Nanobody substitutions against a helix-turn-helix domain protein from Synechococcaceae

The target is a helix-turn-helix domain-containing protein from Synechococcaceae, a member of a fold family best known for binding DNA. The binder is a nanobody of 118 residues. All structures here, and the direction of every binding change, came from computation and have not been checked by measurement. Residues are numbered sequentially along each chain, not by an antibody scheme.

Target sequence: MVAGLSCLTPERVPSPGELLRTELERRGWSQSKLALLCGVSMTTVNRVISNRRGITPRLDAVLHRVLGSEPGYWLACNQRYRRSLGVRSAG

Starting nanobody sequence: QVQLVESGGGLVQAGGSLRLSCAASGSTSGIVALGWYRQAPGKQRDFLAVINRAGNTDYADSVKGRFTISRDNAKNTAYLQMNSLKVEDTAVYYCAAYDLGVGLKQYWGQGTQVTVSS

The two are predicted to dock like this:
């Protein structure tokens, strides 16, 4: 680790979809089960999992209630991931 | 506080059918879904089926096509219709309620024994 600038090259930042997939695997849940517990469409869940859709404040609130994450956790994951894409391109 | 009471378990011959019921009582306004799990001796508790208030369902692959979950929202009751039962279906069957408060909480019933004989 090189001081200063090395703090700007972190290990690969996981996408919200990757994190969500991991959480479902840990619980043994299908995407369908998540959708019905969250009261959202299967399409919404599939698009988040496949990184075709980001995390909105409404979806974060639902995931907090269903998965028990801290409020804002999924929003923060989404923001960190999007920043990691911009930081890499700026290199 | 949510209380779940299962009924309808018992002894049945292979190929037969049973219908399980799960009545939810208490502070039920936060329940978003009701589900069924089972646990055979020495095994983990396995997911079987879940149904939400809108009637959307999900099933474990092992029971899809043989088991049907339904609910009566007015009675806060879920039903599990089990057809074409196999000896491998022998287990204690548990009702679960998914309750939204601070995070999703699962409440469990005491379980009902289902025994399938050949």
């Amino acid at each position: 680790m090189v001081a200063g600038l090395s703090c700007l090259t972190p290990e690969r930042v996981p996408s919200p979809g990757e994190l969500l997939r991991t959480e479902l695997e840990r619980r043994g849940w299908s995407q369908s089960k998540l959708a019905l517990l969250c009261g959202v469409s299967m399409t919404t869940v599939n698009r988040v999992i496949s990184n075709r859709r980001g995390i909105t404040p409404r979806l974060d609130a639902v995931l907090h209630r269903v998965l028990g994450s801290e409020p804002g956790y999924w929003l923060a994951c989404n923001q960190r991931y999007r920043r990691s894409l911009g930081v890499r391109s700026a290199g | 506080q949510v209380q779940l009471v299962e009924s309808g378990g018992g002894l049945v011959q292979a190929g037969g059918s049973l219908r399980l019921s799960c009545a939810a009582s208490g502070s039920t306004s936060g329940i978003v879904a009701l589900g069924w799990y089972r646990q055979a001796p020495g095994k983990q508790r396995d997911f079987l089926a879940v149904i939400n208030r809108a009637g959307n369902t999900d099933y474990a692959d092992s029971v899809k096509g043989r088991f049907t979950i339904s609910r009566d929202n007015a009675k806060n009751t879920a039903y599990l219709q089990m057809n074409s039962l196999k000896v491998e279906d022998t287990a204690v069957y548990y009702c679960a309620a998914y309750d939204l408060g601070v995070g999703l909480k699962q409440y469990w019933g005491q379980g009902t024994q289902v025994t399938v004989s050949s």

In the starting model, the nanobody used CDR2, CDR3 and one framework residue. From CDR2, Val50 and Asn52 sat against target Leu36, with the Asn52 side chain also hydrogen-bonded to the Leu36 backbone, while Asp58 hydrogen-bonded to target Ser30 and Ser32. From CDR3, Tyr98 reached target Lys33 and Leu37, and Leu104 lay against target Leu37 and Val66 while pairing backbone to backbone with Arg65. Framework Tyr37 added a hydrogen bond to Lys33. This design was the first template, and each step below was compared with the template of the moment.

The first step was V50F, in CDR2. Val50 had rested its small side chain against target Leu36. For the V50F variant, the strength of binding was predicted to shrink, a plain loss, and the template stayed as it was. The model gave no pose for Phe50 that could be trusted. A likely reason is that a stiff aromatic ring did not fit where the small valine had sat.

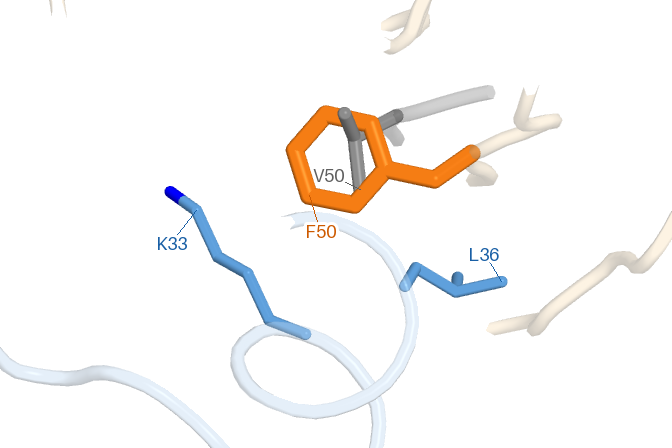
Close-up of V50F beside target Lys33 and Leu36, with the old side chain in gray, the new one in orange and the target's residues in blue. Here and below, any dashes link polar atoms that lie close in one sampled model; a bond that most other predictions lack is treated as absent in the text.

The next step was I51W, one position along in CDR2. Ile51 had made only slight contact with target Leu36. For the I51W variant, the binding affinity was predicted to decline by a wide margin, so the template was kept. Trp51 had no reliable placement at the interface. Tryptophan is far larger than isoleucine, and its bulk was probably hard to accommodate here.

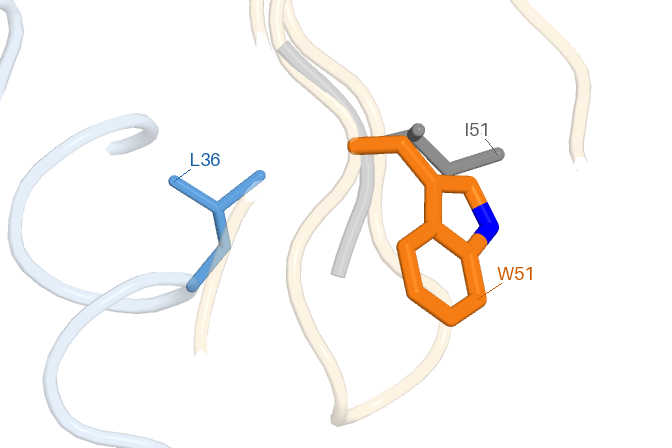
Close-up of I51W near target Leu36, with the variant laid onto the earlier design's pose.

Step three was D58F, at the far end of CDR2. Asp58 had hydrogen-bonded to target Ser30 and Ser32 and lain against Ser32. D58F was predicted to render the binder much less potent at binding the target than the template, which was retained. No dependable pose came with Phe58. Phenylalanine cannot hydrogen-bond through its side chain, which probably suited this pair of serines poorly.

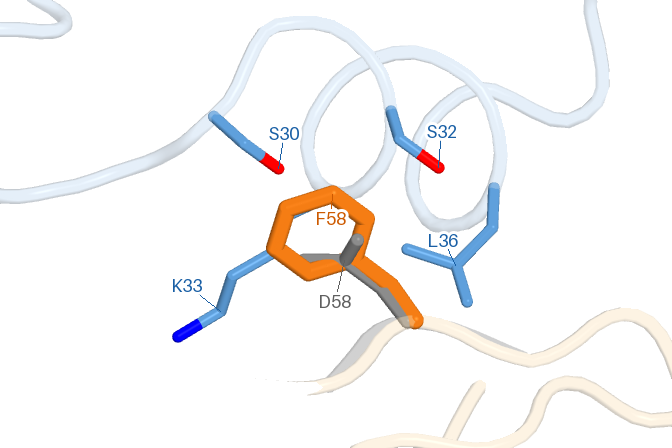
Close-up of D58F near target Ser30, Ser32, Lys33 and Leu36, with the variant laid onto the earlier design's pose.

Then came L104E, in CDR3. Leu104 had sat against target Leu37 and Val66, with a backbone-to-backbone hydrogen bond to Arg65. With L104E in the binder, the complex with the target was predicted to be far less stable, and the substitution was dropped. The interface around Glu104 could not be modelled with confidence. The likely cost was placing a negative charge against two greasy target side chains.

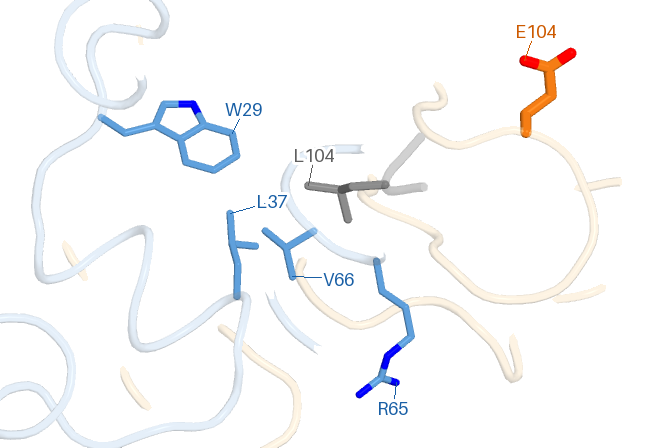
Close-up of L104E near target Trp29, Leu37, Arg65 and Val66, with the variant laid onto the earlier design's pose.

The following step was V102G, in the middle of CDR3. Val102 had no lasting contact with the target. V102G against the template, in predicted binding: advantage to the variant, by a plain margin, and it became the new template. Gly102 itself only grazed target Arg65. Elsewhere, the backbone of Leu100 gained a hydrogen bond to Arg65, while Asp58 lost its bond to Ser32. Glycine is the most flexible residue, so the loop may have settled more easily against Arg65, though the contacts alone do not prove it.

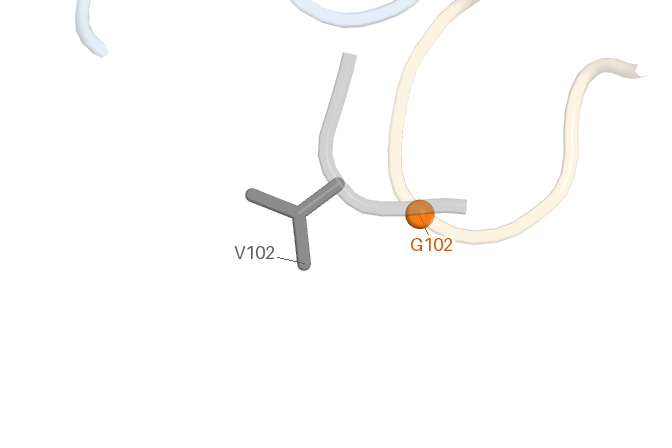
Close-up of V102G, where no target residue is close enough to be drawn.

L104I returned to position 104. In the new template, Leu104 touched target Trp29 and Val66 and kept its backbone pairing with Arg65. For the L104I variant, the strength of binding was predicted to shrink greatly, and the template did not change. Ile104 had no trustworthy pose. Isoleucine is as greasy as leucine and equal in size, so the difference in branching, and hence shape, is the probable cause.

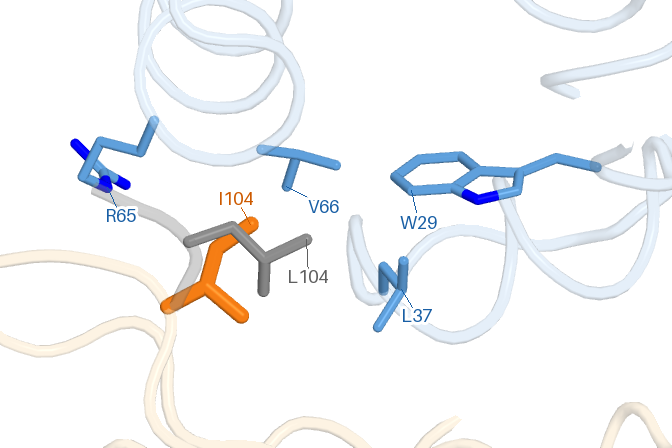
Close-up of L104I with target Trp29, Leu37, Arg65 and Val66.

Next was G103N, also in CDR3. Gly103 had brushed against target Arg65 and done little else. For the G103N variant, the binding affinity was predicted to decline sharply, and Gly103 was kept. Asn103 could not be placed with any certainty. The contacts do not explain why so much was lost at a residue that had contributed so little.

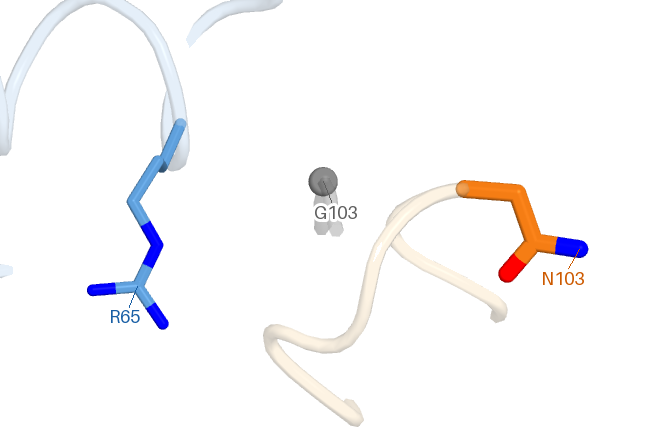
Close-up of G103N near target Arg65, with the variant laid onto the earlier design's pose.

The next step joined two CDR2 substitutions, V50M/N56A. Val50 lay against target Leu36, and Asn56 made only marginal contact with the same residue. V50M/N56A was predicted to render the binder more potent at binding the target than the template, a plain gain, and both substitutions were carried forward. Met50 now reached target Lys33, Leu36 and Leu37, while Ala56 touched Leu36 as lightly as before. Leu104 regained contact with Leu37, but Tyr37 and Tyr98 each lost a hydrogen bond to Lys33. The longer, flexible methionine probably helped by covering more greasy surface, although the pair was never separated.

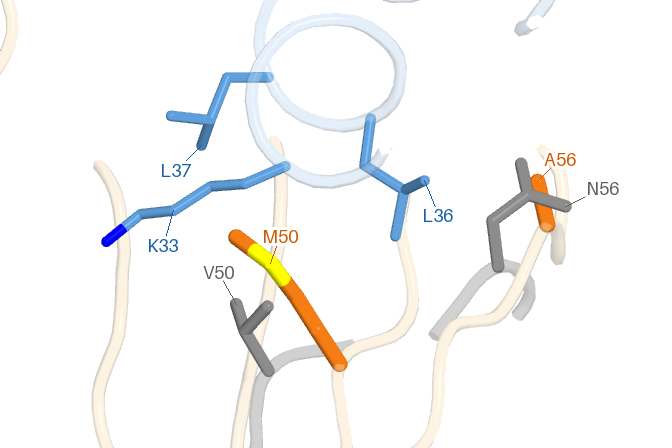
Close-up of V50M/N56A with target Lys33, Leu36 and Leu37.

D58Q/L104A followed, one substitution in CDR2 and one in CDR3. In this template, Asp58 hydrogen-bonded to target Ser32 and sat against it, and Leu104 touched Trp29, Leu37 and Val66 while pairing with the Arg65 backbone. With D58Q/L104A in the binder, the complex with the target was predicted to be far less stable, and neither substitution was kept. Gln58 stayed engaged, bonding to Ser30 and the Lys33 backbone and resting on Ser32, but Ala104 had no steady contact. The lost greasy contact at 104 is the likelier cause, though the pair does not isolate it.

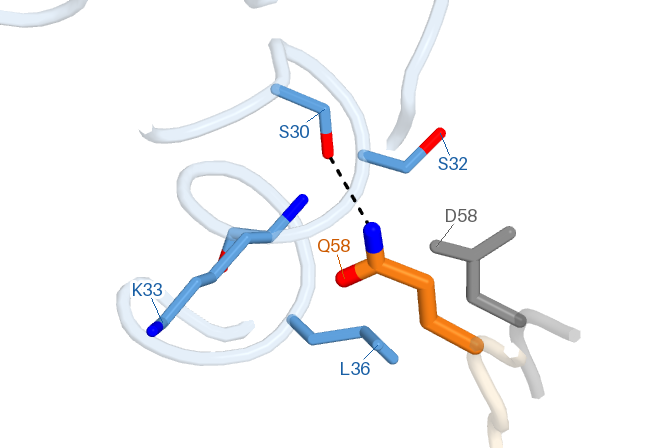
Close-up of D58Q with target Ser30, Ser32, Lys33 and Leu36.

The next step was L100E, in CDR3. The backbone of Leu100 hydrogen-bonded to target Arg65, and its side chain covered Arg65 and Val66. L100E against the template, in predicted binding: advantage to the template, by a wide margin. Glu100 gave no settled pose, even with a positively charged arginine nearby. A charged side chain probably sat badly against Val66.

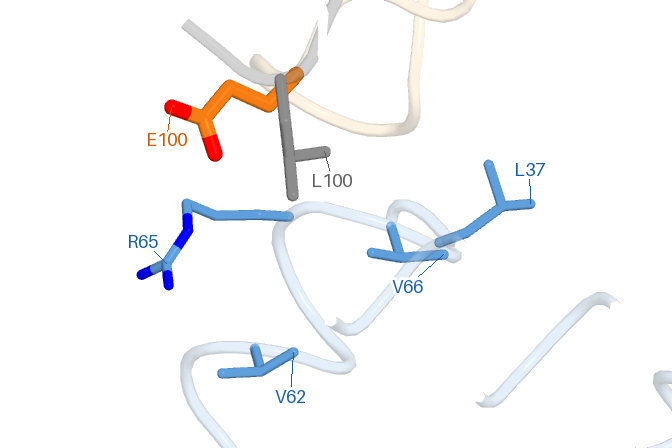
Close-up of L100E with target Leu37, Val62, Arg65 and Val66.

Attention then moved to CDR2 with N52E. The Asn52 side chain hydrogen-bonded to the backbone of target Leu36 and rested on that residue. For the N52E variant, the strength of binding was predicted to shrink severely, so Asn52 remained. The model did not commit to a position for Glu52. Glutamate is longer than asparagine and charged, so it probably could not replace the compact, neutral amide.

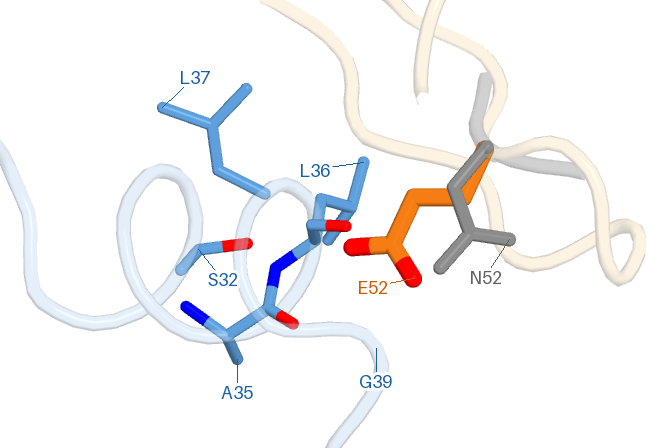
Close-up of N52E near target Ser32, Ala35, Leu36, Leu37 and Gly39, with the variant laid onto the earlier design's pose.

L104F was another substitution at position 104, where Leu104 touched target Trp29, Leu37 and Val66 and paired with the Arg65 backbone. For the L104F variant, the binding affinity was predicted to decline, plainly but not drastically, and the template stood. Phe104 kept all three side-chain contacts, but the backbone hydrogen bond to Arg65 was gone. That missing bond is the probable reason, perhaps because the larger ring shifted the loop.

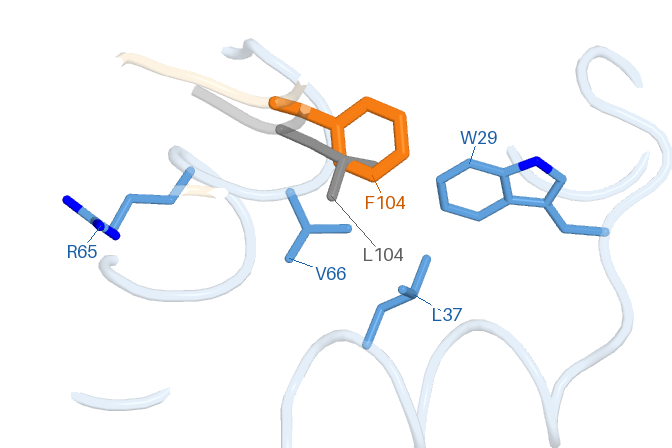
Close-up of L104F with target Trp29, Leu37, Arg65 and Val66.

A56L/L104V changed CDR2 and CDR3 together. Ala56 lightly touched target Leu36, and Leu104 held the contacts just described. A56L/L104V was predicted to render the binder much less potent at binding the target than the template, and both were set aside. Leu56 gained fuller contact with Leu36, but Val104 kept only Val66, and Asn52 lost its hydrogen bond to the Leu36 backbone. Valine is shorter than leucine, which may explain the reduced reach at 104, but the two substitutions cannot be judged separately.

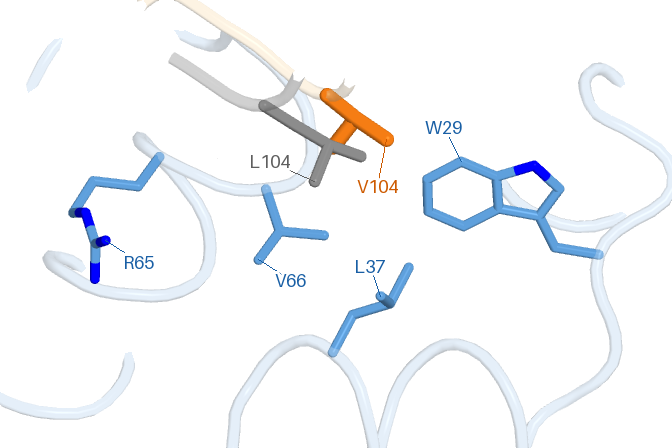
Close-up of L104V with target Trp29, Leu37, Arg65 and Val66.

G101S came next, in CDR3, where Gly101 skimmed target Arg65. With G101S in the binder, the complex was predicted to be about as stable as before, and the template was left unchanged. Ser101 met Arg65 just as lightly. Serine is small, and its added hydroxyl apparently found no new partner.

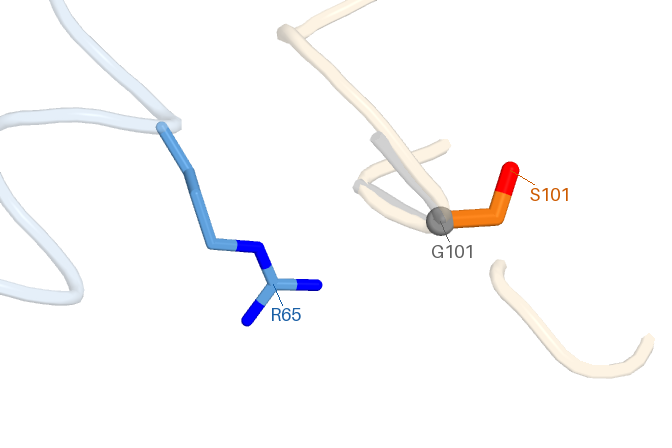
Close-up of G101S with target Arg65.

L100K returned to position 100, where Leu100 bonded to target Arg65 through its backbone and covered Arg65 and Val66 with its side chain. L100K against the template, in predicted binding: advantage to the template, again by a wide margin. Lys100 kept no steady contact. Gly103 gained a backbone pairing with Arg65, but Tyr98 came away from Lys33 and Leu104 from Trp29. As with glutamate, a charged chain was probably a poor substitute for leucine against Val66.

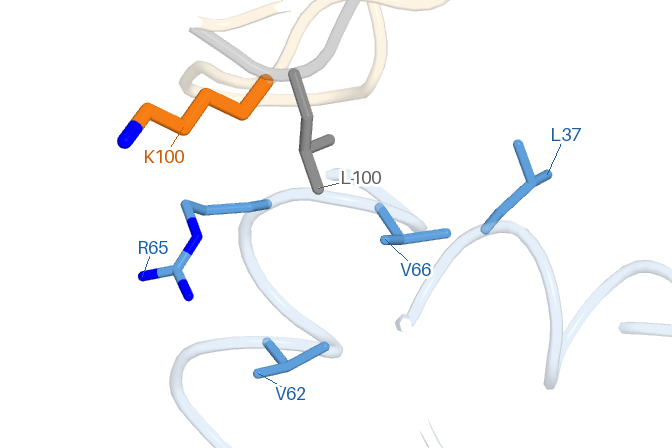
Close-up of L100K with target Leu37, Val62, Arg65 and Val66.

Y98M/L100I altered two CDR3 residues. Tyr98 sat against target Lys33 and Leu37, and Leu100 held Arg65 and Val66 as before. For the Y98M/L100I variant, the strength of binding was predicted to shrink greatly, and the template was retained. Neither new residue had a pose worth relying on. Both replacements are greasy, so greasiness alone was evidently not enough, but the loss cannot be assigned to either one.

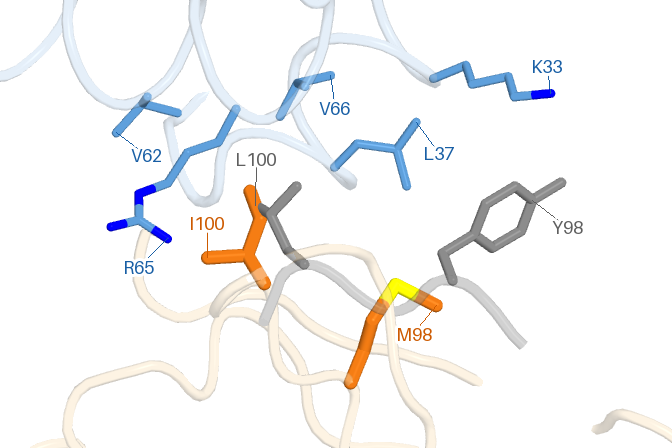
Close-up of Y98M/L100I with target Lys33, Leu37, Val62, Arg65 and Val66.

Y98N/L100F changed the same two residues, with the same starting contacts. For the Y98N/L100F variant, the binding affinity was predicted to decline heavily, and neither substitution was adopted. The positions of Asn98 and Phe100 were both uncertain. Asparagine lacks the aromatic ring of tyrosine, which may have mattered, but Phe100 could equally have been at fault.

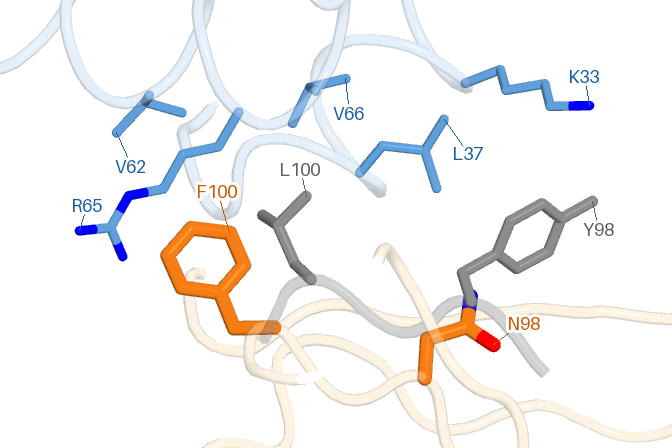
Close-up of Y98N/L100F with target Lys33, Leu37, Val62, Arg65 and Val66.

G103Y revisited position 103, where Gly103 still had only a passing contact with target Arg65. G103Y was predicted to render the binder more potent at binding the target than the template, a plain gain, and it became the new template. Tyr103 lay across His64, Arg65 and Gly68, and its side chain hydrogen-bonded to the backbone of Ser69. Tyrosine offers a broad ring as well as a polar group, which probably turned an idle position into a working one.

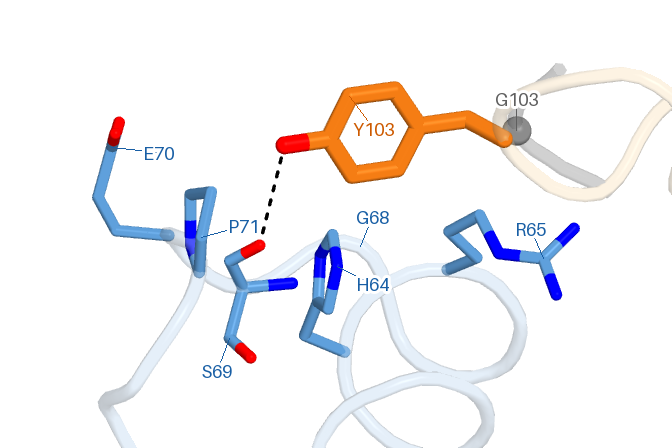
Close-up of G103Y with target His64, Arg65, Gly68, Ser69, Glu70 and Pro71.

The last step was D58T, in CDR2. In this template Asp58 rested on target Ser32, with no hydrogen bond modelled. With D58T in the binder, the complex was predicted to be about as stable as before, and Asp58 stayed. Thr58 touched Ser32 and also Leu36. Threonine is small and polar too, so the slight extra contact apparently made little difference.

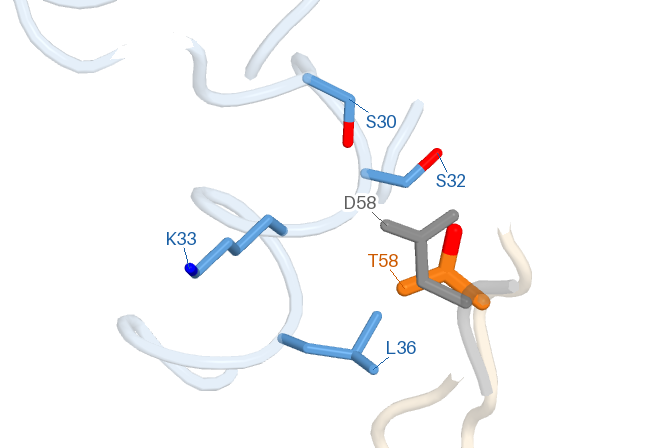
Close-up of D58T with target Ser30, Ser32, Lys33 and Leu36.

The overall best was therefore the template set by G103Y, which carries V50M, N56A, V102G and G103Y. It was predicted to bind far better than the starting design, with a confidently modelled interface.

Final nanobody sequence: QVQLVESGGGLVQAGGSLRLSCAASGSTSGIVALGWYRQAPGKQRDFLAMINRAGATDYADSVKGRFTISRDNAKNTAYLQMNSLKVEDTAVYYCAAYDLGGYLKQYWGQGTQVTVSS

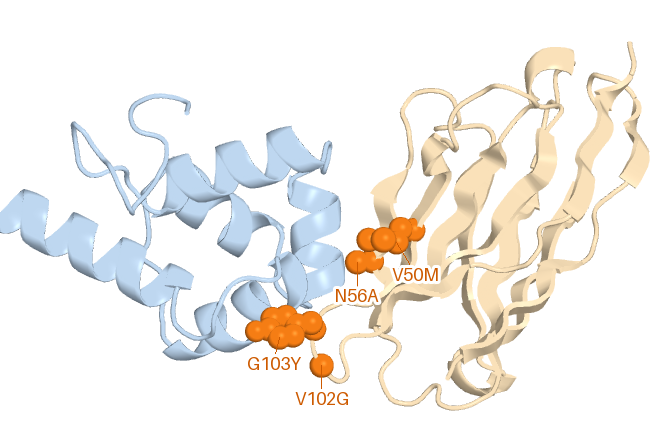
The whole final complex, with the target in pale blue, the binder in pale orange and the side chains that differ from the start as orange spheres.

Taken together, the predictions favor a binder that lays greasy and aromatic side chains over target Leu36, Leu37 and Val66 and uses hydrogen bonds at the edges. Position 104 was the least forgiving: leucine outranked glutamate, isoleucine and phenylalanine alone, and alanine and valine in pairs. Leucine is also favored at 100, where either charge cost heavily; isoleucine and phenylalanine were tried there only alongside changes to Tyr98, so the case against them, and for keeping Tyr98, is less certain.

In CDR2, position 50 favors flexible methionine over a rigid phenylalanine, with the caveat that methionine arrived together with N56A. Asn52 is best kept for its bond to the Leu36 backbone, and tryptophan is best avoided at 51. Position 58 favors something small and polar, with aspartate and threonine about equal and phenylalanine poor. In the CDR3 loop, glycine is favored at 102, glycine or serine serves at 101, and tyrosine is favored at 103, where asparagine fared badly in an earlier template. The main things to avoid are charges at 52, 100 and 104, and any change at 104 that gives up leucine's shape or its backbone pairing with Arg65.